Q: The target is a DUF4288 domain-containing protein from Gammaproteobacteria, whose residues go unprefixed: MSNLMAVLLNGIAQLEYDRHDDLPIFHVAYLRKMDKKMDGGITLGDEKIDNPDKDQRAKFVAATLYAAMKDDNLSLSQACTTWLAENLPELKQVKFNDTEGEVEIDLVFDEDYIKQQTVNFPGIDLNK

The starting antibody Fv, numbered sequentially along its heavy (H:) and light (L:) chains, is: VH: EVQLVQSGAEVKKPGESLRISCKGSGYIDSLGYISWVRQMPGKGLEWMGRINPDSSTQNYSPSFQGHVTLSADKSISTAYLQWSSLKASDTAIYYCARPPNLNIVGFDSWGQGTLVTVSS VL: DIQMTQSPSSLSASVGDRVTITCRASQSVFYAVNWYQQKPGKAPKLLIYAARRLASGVPSRFSGRLSGTDFTLTISSLQPEDFATYYCQQNANYPFTFGQGTKVEIK

Here is the predicted structure of the unmutated complex.
């Protein structure tokens, strides 16, 4: 099993992050900017939180990730994915399930992401 | 990975209209935008725009906005690139391309290209 | 719009040489840069995605690296089949612009 963290939308993987990869210095600086912005407070749903803890920041970053994915903003999506993977080292999956304009966010710590390979040739099933 | 099959080469005159097609074979999921890429003779690749066949959402490069129209027919897994009035400078090879569902991957599927020749 | 400035525009090299091609993004694109190979008369083929990930079936002599807004494609030991034109592309935000291309000619 690899140390992959994945982001899924309705069961389909959208982004992957491999914790074995080196984190470039410029991306470390970017993550620090994200934390400095959250030091000024965040809003989760209708609630303003002035001094968010790590779990509250994780929920906010996950919501930001969902919005970025829906806006086709890949650079922000990757930054949010990186923040979650680096700040929550045990996080295995970020699952988004959106139905009828509502989104459910599930941060999964206890079930590894298993990359499934889909063969594009009809009539051959190599899914193991 | 979806195979993309494009319509055949076209020889046209300036001022004529044209619609070329890109048909996906295999499974096409809801997150698969189809992009169009122009390559003029001896030149590089130019991203023209994309369309999501499911939502009909489109984005155009500013260089092509108003010059071409993108459309799609989800029921037959087909995207279209259309000109209402061709110019000689539209002579090029046109590719359709798409990424897989994994957002971080670039265009891993390309059509074979459609040569459009516009000459009087 | 994000511009991708690719260099060099062409180069000549011998089989076995190490070849490096660079692209600079006009603004931050995080990891969202792809590299493509195009041989004459063929559609482009994805080589590298997310700045440094090898696409399926791509030989390990190809690698990608990033530093800030600078991105590089390296061919560690050039082979005869690597004669082609190479393009970078950002897919961070539309329009998903390509670099101008680098033609690699085998000496």
């Amino acid at each position: 099993m690899s140390n992959l963290m994945a982001v899924l939308l309705n069961g389909i993987a959208q982004l992957e992050y491999d914790r074995h990869d080196d984190l470039p210095i410029f991306h470390v600086a970017y993550l620090r900017k994200m934390d400095k912005k959250m030091d000024g407070g965040i809003t989760l749903g209708d609630e303003k939180i002035d001094n968010p803890d790590k779990d509250q920041r994780a929920k906010f970053v996950a919501a930001t990730l969902y919005a970025a994915m829906k806006d086709d903003n890949l650079s922000l999506s990757q930054a949010c994915t990186t923040w979650l993977a680096e700040n929550l080292p045990e996080l295995k999956q970020v699952k988004f399930n959106d139905t009828e304009g509502e989104v459910e966010i599930d941060l999964v710590f206890d079930e590894d992401y298993i990359k499934q390979q889909t063969v594009n040739f009809p009539g051959i099933d190599l899914n193991k | 990975e979806v195979q993309l099959v494009q319509s055949g080469a076209e020889v046209k005159k300036p001022g004529e209209s044209l619609r070329i097609s890109c048909k996906g074979s295999g499974y096409i999921d809801s997150l698969g935008y189809i992009s169009w890429v122009r390559q003029m003779p001896g030149k590089g690749l130019e991203w023209m725009g994309r369309i999501n066949p499911d939502s009909s959402t489109q984005n155009y490069s500013p260089s092509f906005q108003g010059h071409v129209t993108l459309s799609a027919d989800k029921s037959i897994s087909t995207a279209y690139l259309q000109w209402s009035s061709l110019k000689a400078s539209d002579t090029a090879i046109y590719y359709c391309a798409r990424p897989p569902n994994l957002n971080i991957v670039g265009f891993d599927s390309w059509g074979q290209g459609t040569l459009v020749t516009v000459s009087s | 719009d994000i511009q991708m400035t690719q260099s060099p525009s062409s180069l000549s090299a011998s089989v076995g040489d190490r070849v490096t091609i660079t692209c600079r993004a006009s603004q931050s694109v995080f990891y969202a840069v792809n590299w493509y190979q195009q041989k004459p008369g063929k559609a482009p083929k994805l080589l590298i995605y997310a700045a440094r990930r090898l696409a399926s079936g791509v030989p390990s002599r190809f690698s990608g690296r990033l530093s800030g807004t600078d991105f590089t494609l390296t061919i560690s030991s050039l082979q005869p089949e690597d004669f082609a034109t190479y393009y970078c592309q950002q897919n961070a935000n539309y329009p998903f612009t390509f670099g101008q291309g680098t033609k690699v000619e085998i000496k």

A: All structures and binding effects here are predictions from modelled interfaces, not measurements.

Q: Verdict on the first round, H:Arg50→Pro with L:Tyr31→Trp?

A: Strongly detrimental, as predicted. H:Arg50 in CDR-H2 forms a salt bridge with Asp72, which proline cannot make. L:Tyr31 in CDR-L1 lies against Pro24, His27 and Gln78, hydrogen-bonding to His27 and, through the backbone, to Gln78. Tryptophan may be too bulky there. The variant has no reliable docking, so the starting design remains the parent, the best so far.

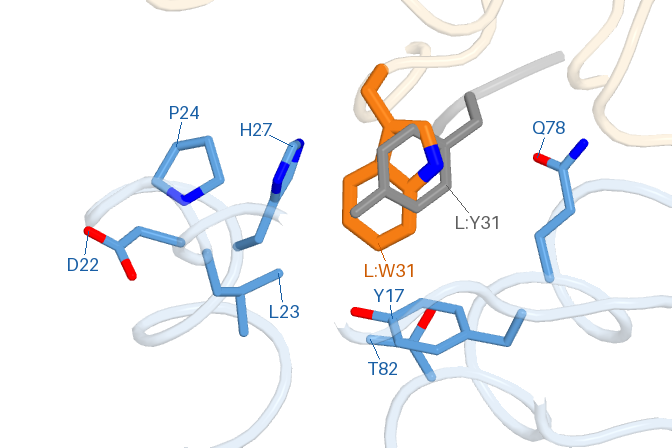
L:Tyr31→Trp near Pro24, His27 and Gln78, with the old side chain gray, the new one orange and target residues blue. The close-ups each come from a single predicted structure, whose polar contacts are dashed; some don't hold up in repeat predictions, and the text doesn't count them.

Q: Is H:Asp29→Phe with L:Tyr31→Met worth synthesizing if my goal is tighter binding?

A: No, it is predicted to bind far worse. H:Asp29 in CDR-H1 has no lasting contact with the target, while methionine removes the ring and hydroxyl that L:Tyr31 offers near His27. That makes the tyrosine the likelier loss, although no dependable complex emerges to separate the mutations.

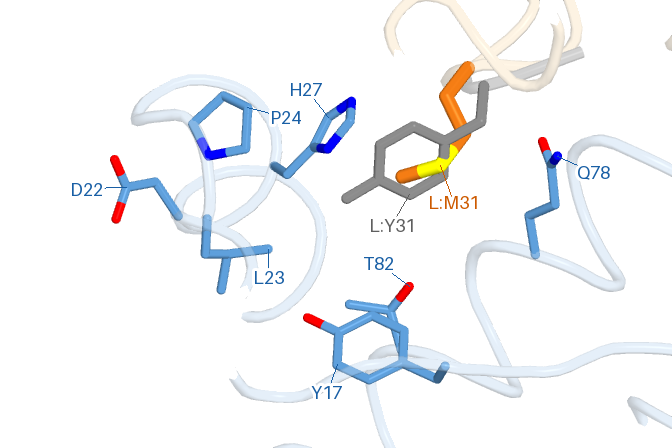
L:Tyr31→Met beside Pro24, His27 and Gln78.

Q: Does H:Leu102→Tyr with L:Arg52→Lys leave binding intact?

A: No, it severely impairs predicted binding, and the binder's placement becomes uncertain. H:Leu102 in CDR-H3 rests along the target strand from Ala13 to Glu16, where a long, rigid ring may fit poorly. L:Arg52 in CDR-L2 pairs with Asp21 and hydrogen-bonds to the Asp22 backbone. Lysine keeps the charge but has fewer hydrogen-bond donors. Either change could contribute.

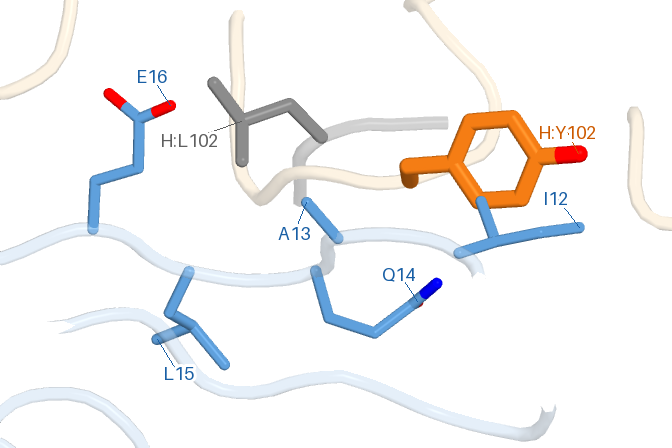
H:Leu102→Tyr laid onto the parent's pose, along Ile12 to Glu16.

Q: Say what H:Tyr33→Asn with L:Ala32→Gln does to the interaction with the target.

A: It greatly loosens the modelled interaction, leaving no clear binding mode. H:Tyr33 in CDR-H1 only grazes Asp72. L:Ala32 in CDR-L1 sits against Leu74 and makes a backbone hydrogen bond with Gln78. Such a close approach plausibly leaves little room for glutamine, though losing the tyrosine may also matter.

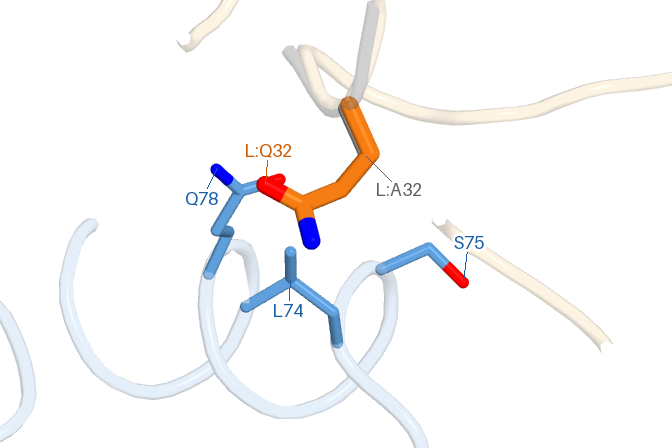
L:Ala32→Gln laid onto the parent's pose, near Leu74, Ser75 and Gln78.

Q: True or false: H:Tyr33→Lys with L:Arg53→Tyr would cost the binder some of its binding.

A: True, much of the predicted binding is lost. Lysine might seem to suit Asp72, at the edge of H:Tyr33's reach, but no trustworthy structure supports that pairing. Meanwhile L:Arg53 in CDR-L2 gives up its salt bridge with Asp21, and neutral tyrosine probably serves that acidic loop less well.

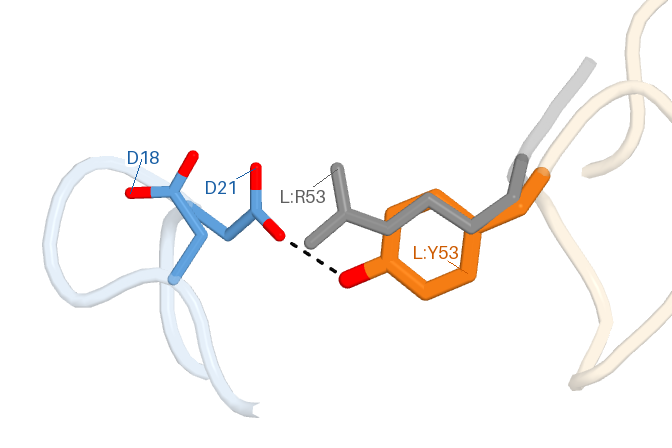
L:Arg53→Tyr near Asp18 and Asp21.

Q: Verdict on L:Phe30→Trp with L:Ala92→Gly?

A: Highly detrimental in the prediction, with no settled pose. L:Phe30 in CDR-L1 nestles among the helical residues His27, Tyr30, Ser75, Gln78, Ala79 and Thr82, a site that tryptophan may overfill. L:Ala92 in CDR-L3 bonds to Leu74 backbone to backbone, which glycine could in principle still do.

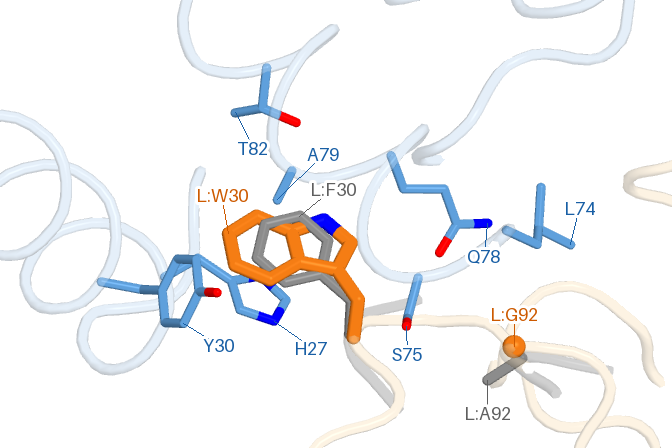
L:Phe30→Trp and L:Ala92→Gly with His27, Tyr30, Leu74, Ser75 and Gln78.

Q: Is H:Asn101→Met with L:Arg52→Gln worth making for tighter binding?

A: No, expect much weaker binding. H:Asn101 in CDR-H3 leans on Ile12, a seemingly reasonable neighbor for methionine, but glutamine removes the charge that L:Arg52 presents to Asp21. The variant cannot be placed with confidence, so the contacts do not show which mutation is responsible.

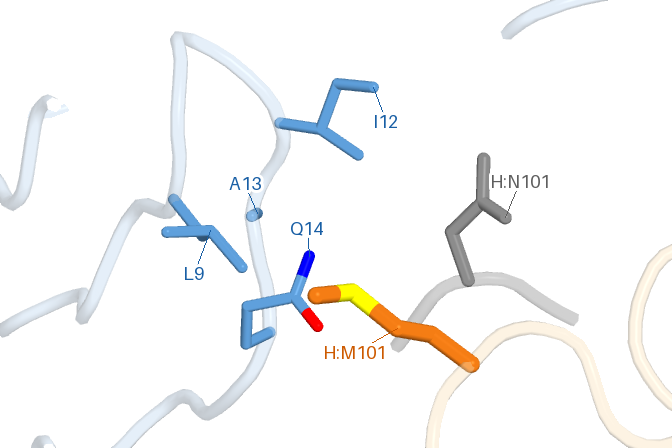
H:Asn101→Met laid onto the parent's pose, near Leu9, Ile12 and Gln14.

Q: Does H:Leu102→Trp with L:Phe30→Trp leave binding intact?

A: No, predicted binding suffers badly, and the docking is unreliable. Both mutations enlarge residues that are already well seated, H:Leu102 on the strand and L:Phe30 among the helices. Each position has now fared poorly twice with a bigger side chain. That suggests crowding, though neither is changed alone.

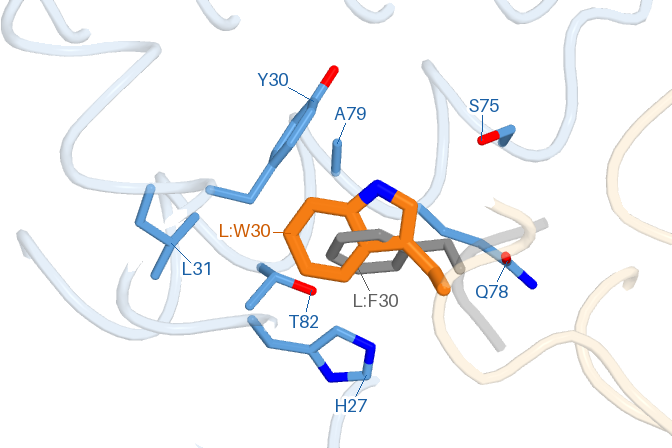
L:Phe30→Trp among His27, Tyr30, Gln78 and Thr82.

Q: Say what H:Leu31→Arg with H:Arg50→Ser does to the interaction.

A: It loosens it sharply in the model, which finds no convincing complex. H:Leu31 in CDR-H1 has no persistent target contact to lose. Serine, however, is short and uncharged, so it cannot replace the H:Arg50 salt bridge to Asp72. An arginine added elsewhere apparently does not compensate.

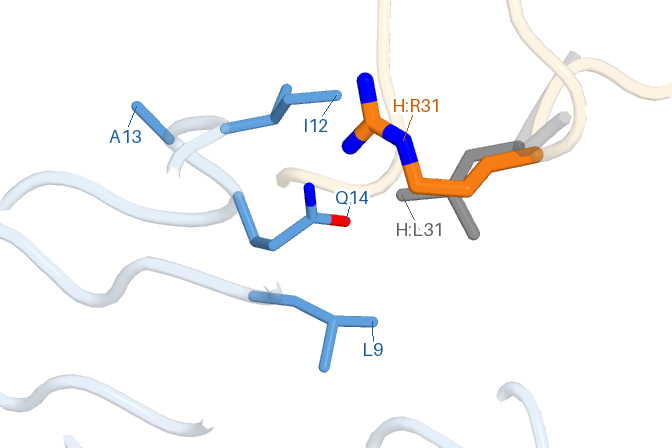
H:Leu31→Arg laid onto the parent's pose, near Leu9, Ile12 and Gln14.

Q: True or false: H:Asn103→Ile with L:Arg52→Lys would cost some binding.

A: True, predicted binding falls, though less steeply than in the earlier rounds. H:Asn103 in CDR-H3 lies against Gln14, and their backbones share a hydrogen bond. Isoleucine branches right beside the backbone and might disturb that pairing, while lysine could alter the hold on Asp21 and Asp22. The pose is too uncertain to tell.

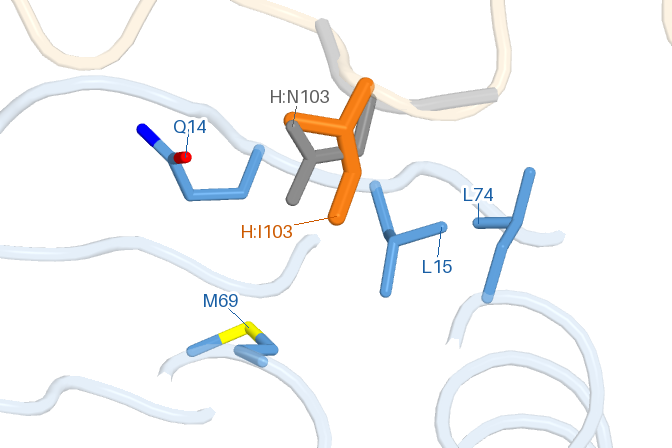
H:Asn103→Ile near Gln14, Leu15, Met69 and Leu74.

Q: Verdict on H:Asn103→Leu with L:Ala92→Gly?

A: Beneficial, by prediction, and this becomes the parent. H:Leu103 retains both the packing and the backbone bond with Gln14. L:Gly92 keeps its backbone bond to Leu74 and adds one to Ser75, and neighboring L:Asn93 now bonds to Ser75 too. Glycine's flexibility may let CDR-L3 settle closer, though the credit belongs to the pair. Its presence here also points to tryptophan as the trouble in L:Phe30→Trp with L:Ala92→Gly.

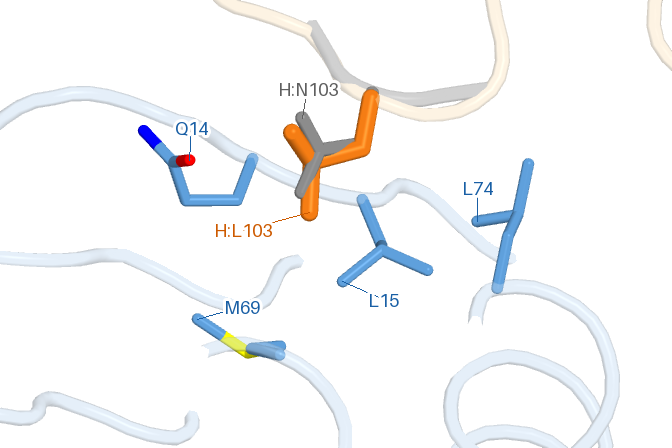
H:Asn103→Leu near Gln14, Leu15, Met69 and Leu74.

Q: Is H:Tyr33→Phe with L:Ala50→Arg worth synthesizing for tighter binding?

A: No, it is expected to bind far worse than the new parent. H:Tyr33, only brushing Asp72, loses just its hydroxyl. L:Ala50 in CDR-L2 has no consistent target contact, and arginine may be too large for its space despite the acidic residues nearby. With no credible docking, the contacts leave this loss unexplained.

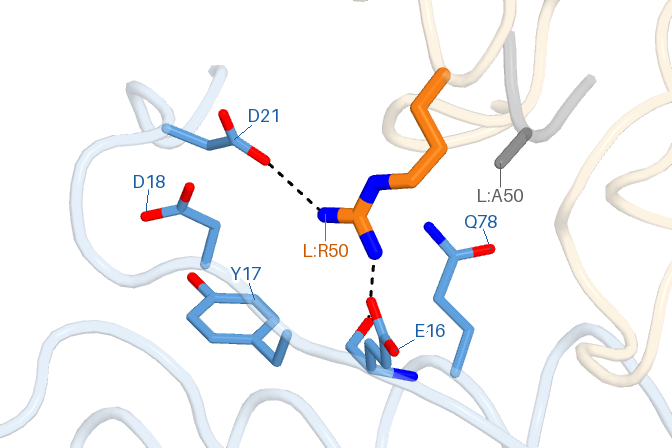
L:Ala50→Arg near Glu16, Asp18, Asp21 and Gln78.

Q: Does L:Arg53→Lys with L:Phe96→Trp leave binding intact?

A: Yes, and it improves predicted binding, so both mutations carry forward. L:Lys53 preserves the salt bridge to Asp21, suggesting that positive charge is what matters there. L:Trp96 in CDR-L3 just reaches Asp72, where phenylalanine made no regular contact, and H:Leu103 now also meets Leu74. The larger ring may help seat CDR-H3, but neither mutation is isolated.

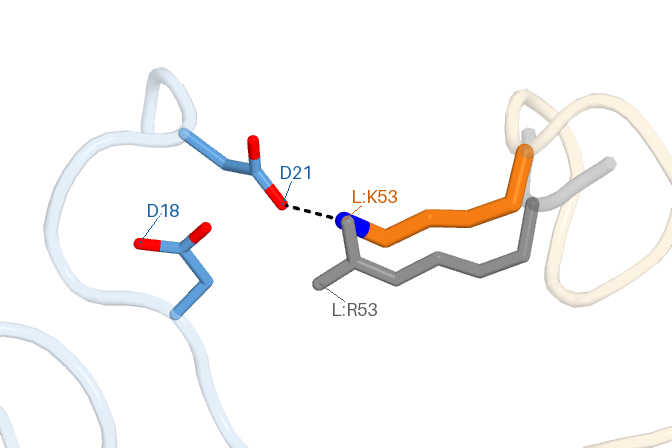
L:Arg53→Lys near Asp18 and Asp21.

Q: Say what H:Tyr27→His with H:Leu103→Arg does to the interaction.

A: It tightens the predicted interaction and gives the next parent. H:Arg103 keeps the backbone bond and packing with Gln14 and gains another hydrogen bond to it. It trades the Leu74 contact for Met69, bonds to that residue's backbone, and forms a salt bridge with Asp72. In CDR-H1, H:His27 merely loses the tyrosine's faint touch on Phe121. Arginine's long reach and charged tip are the likelier source of the gain.

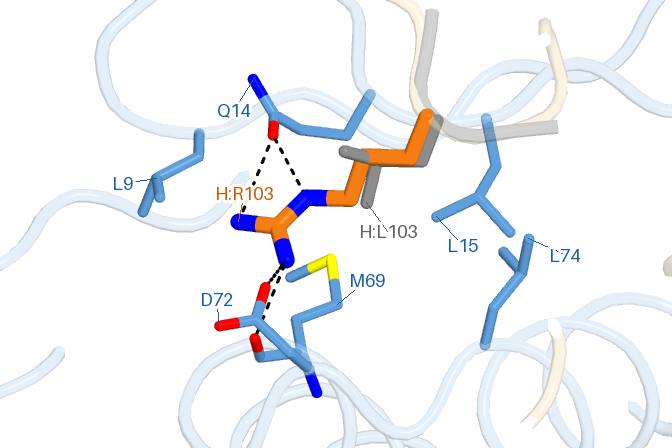
H:Leu103→Arg among Gln14, Met69, Asp72 and Leu74.

Q: True or false: H:Arg50→Gly with L:Arg52→Lys would cost some binding.

A: True, the model shows a loss, and the parent stays. In this parent, L:Arg52 only bonds to the Asp22 backbone; lysine keeps that bond and also touches Asp21. H:Gly50, by contrast, loses the salt bridge to Asp72 and makes no stable contact in its place. That is the probable cause, suggesting H:Arg50 still matters with H:Arg103 present.

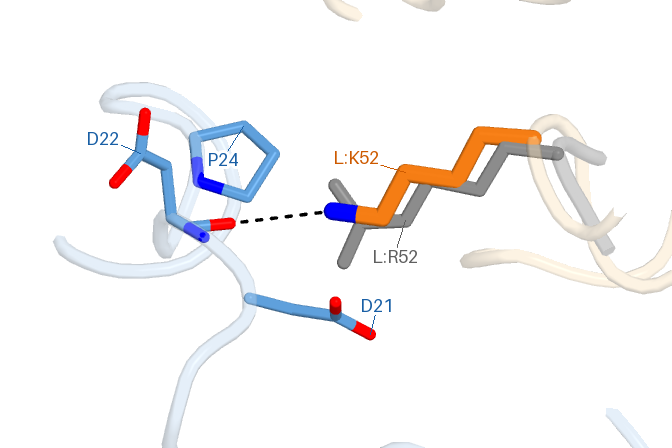
L:Arg52→Lys near Asp21, Asp22 and Pro24.

Q: Verdict on L:Gly92→Ala with L:Tyr94→Pro?

A: Neutral in the prediction, so neither is kept. L:Ala92 holds the backbone bond to Leu74, but both it and L:Asn93 lack the parent's bonds to Ser75. L:Pro94 rests against Asp72 as the tyrosine does. Either the Ser75 bonds contribute little, or proline offsets their loss, perhaps by stiffening CDR-L3.

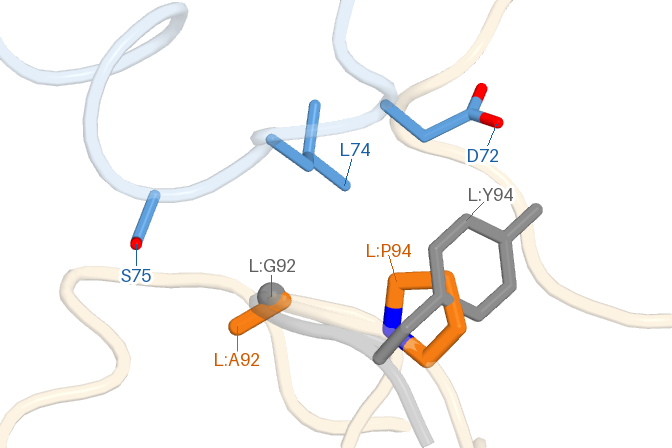
L:Gly92→Ala and L:Tyr94→Pro beside Asp72, Leu74 and Ser75.

Q: Is H:Arg50→Tyr with L:Ala50→Val worth synthesizing for tighter binding?

A: No, it is predicted to bind far worse, with no well-defined pose, and the parent stands. Tyrosine cannot supply the charge that H:Arg50 pairs with Asp72. L:Ala50 now lightly touches Gln78, and branched valine may crowd that spot. Both readings fit the earlier losses involving these positions.

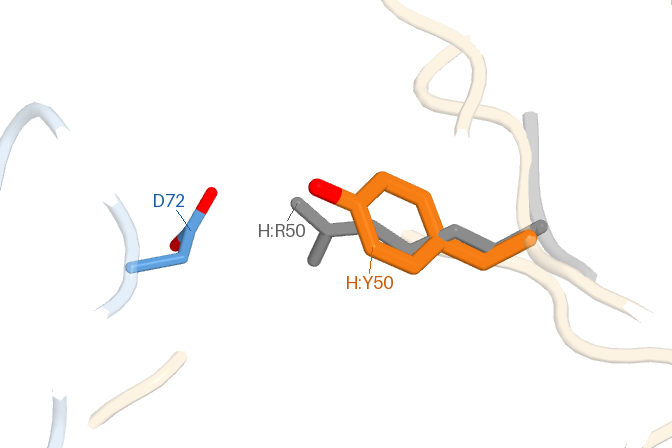
H:Arg50→Tyr laid onto the parent's pose, near Asp72.

Q: Which design comes out best overall?

A: The parent from round 14, with a confidently modelled interface and far better predicted binding than the start. It carries H:Tyr27→His, H:Asn103→Arg (by way of leucine), L:Arg53→Lys, L:Ala92→Gly and L:Phe96→Trp.

Its sequence is: VH: EVQLVQSGAEVKKPGESLRISCKGSGHIDSLGYISWVRQMPGKGLEWMGRINPDSSTQNYSPSFQGHVTLSADKSISTAYLQWSSLKASDTAIYYCARPPNLRIVGFDSWGQGTLVTVSS VL: DIQMTQSPSSLSASVGDRVTITCRASQSVFYAVNWYQQKPGKAPKLLIYAARKLASGVPSRFSGRLSGTDFTLTISSLQPEDFATYYCQQNGNYPWTFGQGTKVEIK

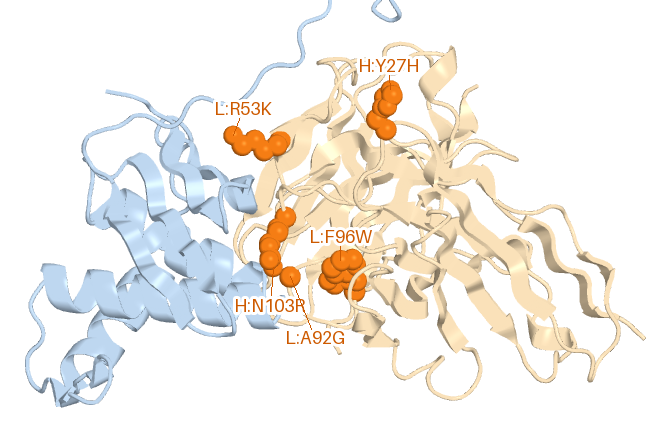
The whole final complex, with the target pale blue, the binder pale orange and side chains that differ from the start as orange spheres.

Q: What does this target want from a binder?

A: The predictions favor positive charge at its acidic loops. Asp72 takes salt bridges from H:Arg50 and H:Arg103, the latter also reaching Gln14 and Met69. Asp21 pairs with arginine or lysine at L:53, while L:Arg52 holds the Asp22 backbone.

They also favor closely fitting shapes. H:Asn101, H:Leu102 and H:Ile104 line the strand from Ile12 to Glu16. The rings of L:Phe30 and L:Tyr31 cover the helical face around His27 and Gln78, with framework L:Leu66 against Pro24. Small residues suit the backbone approaches near Leu74: alanine at L:32, and glycine or alanine at L:92.

Since the mutations all come in pairs, the cautions are inferences. The predictions argue against removing the charge at H:50 or L:53, replacing L:Tyr31 or H:Tyr33, and adding bulk at H:102, L:30, L:32 or L:50.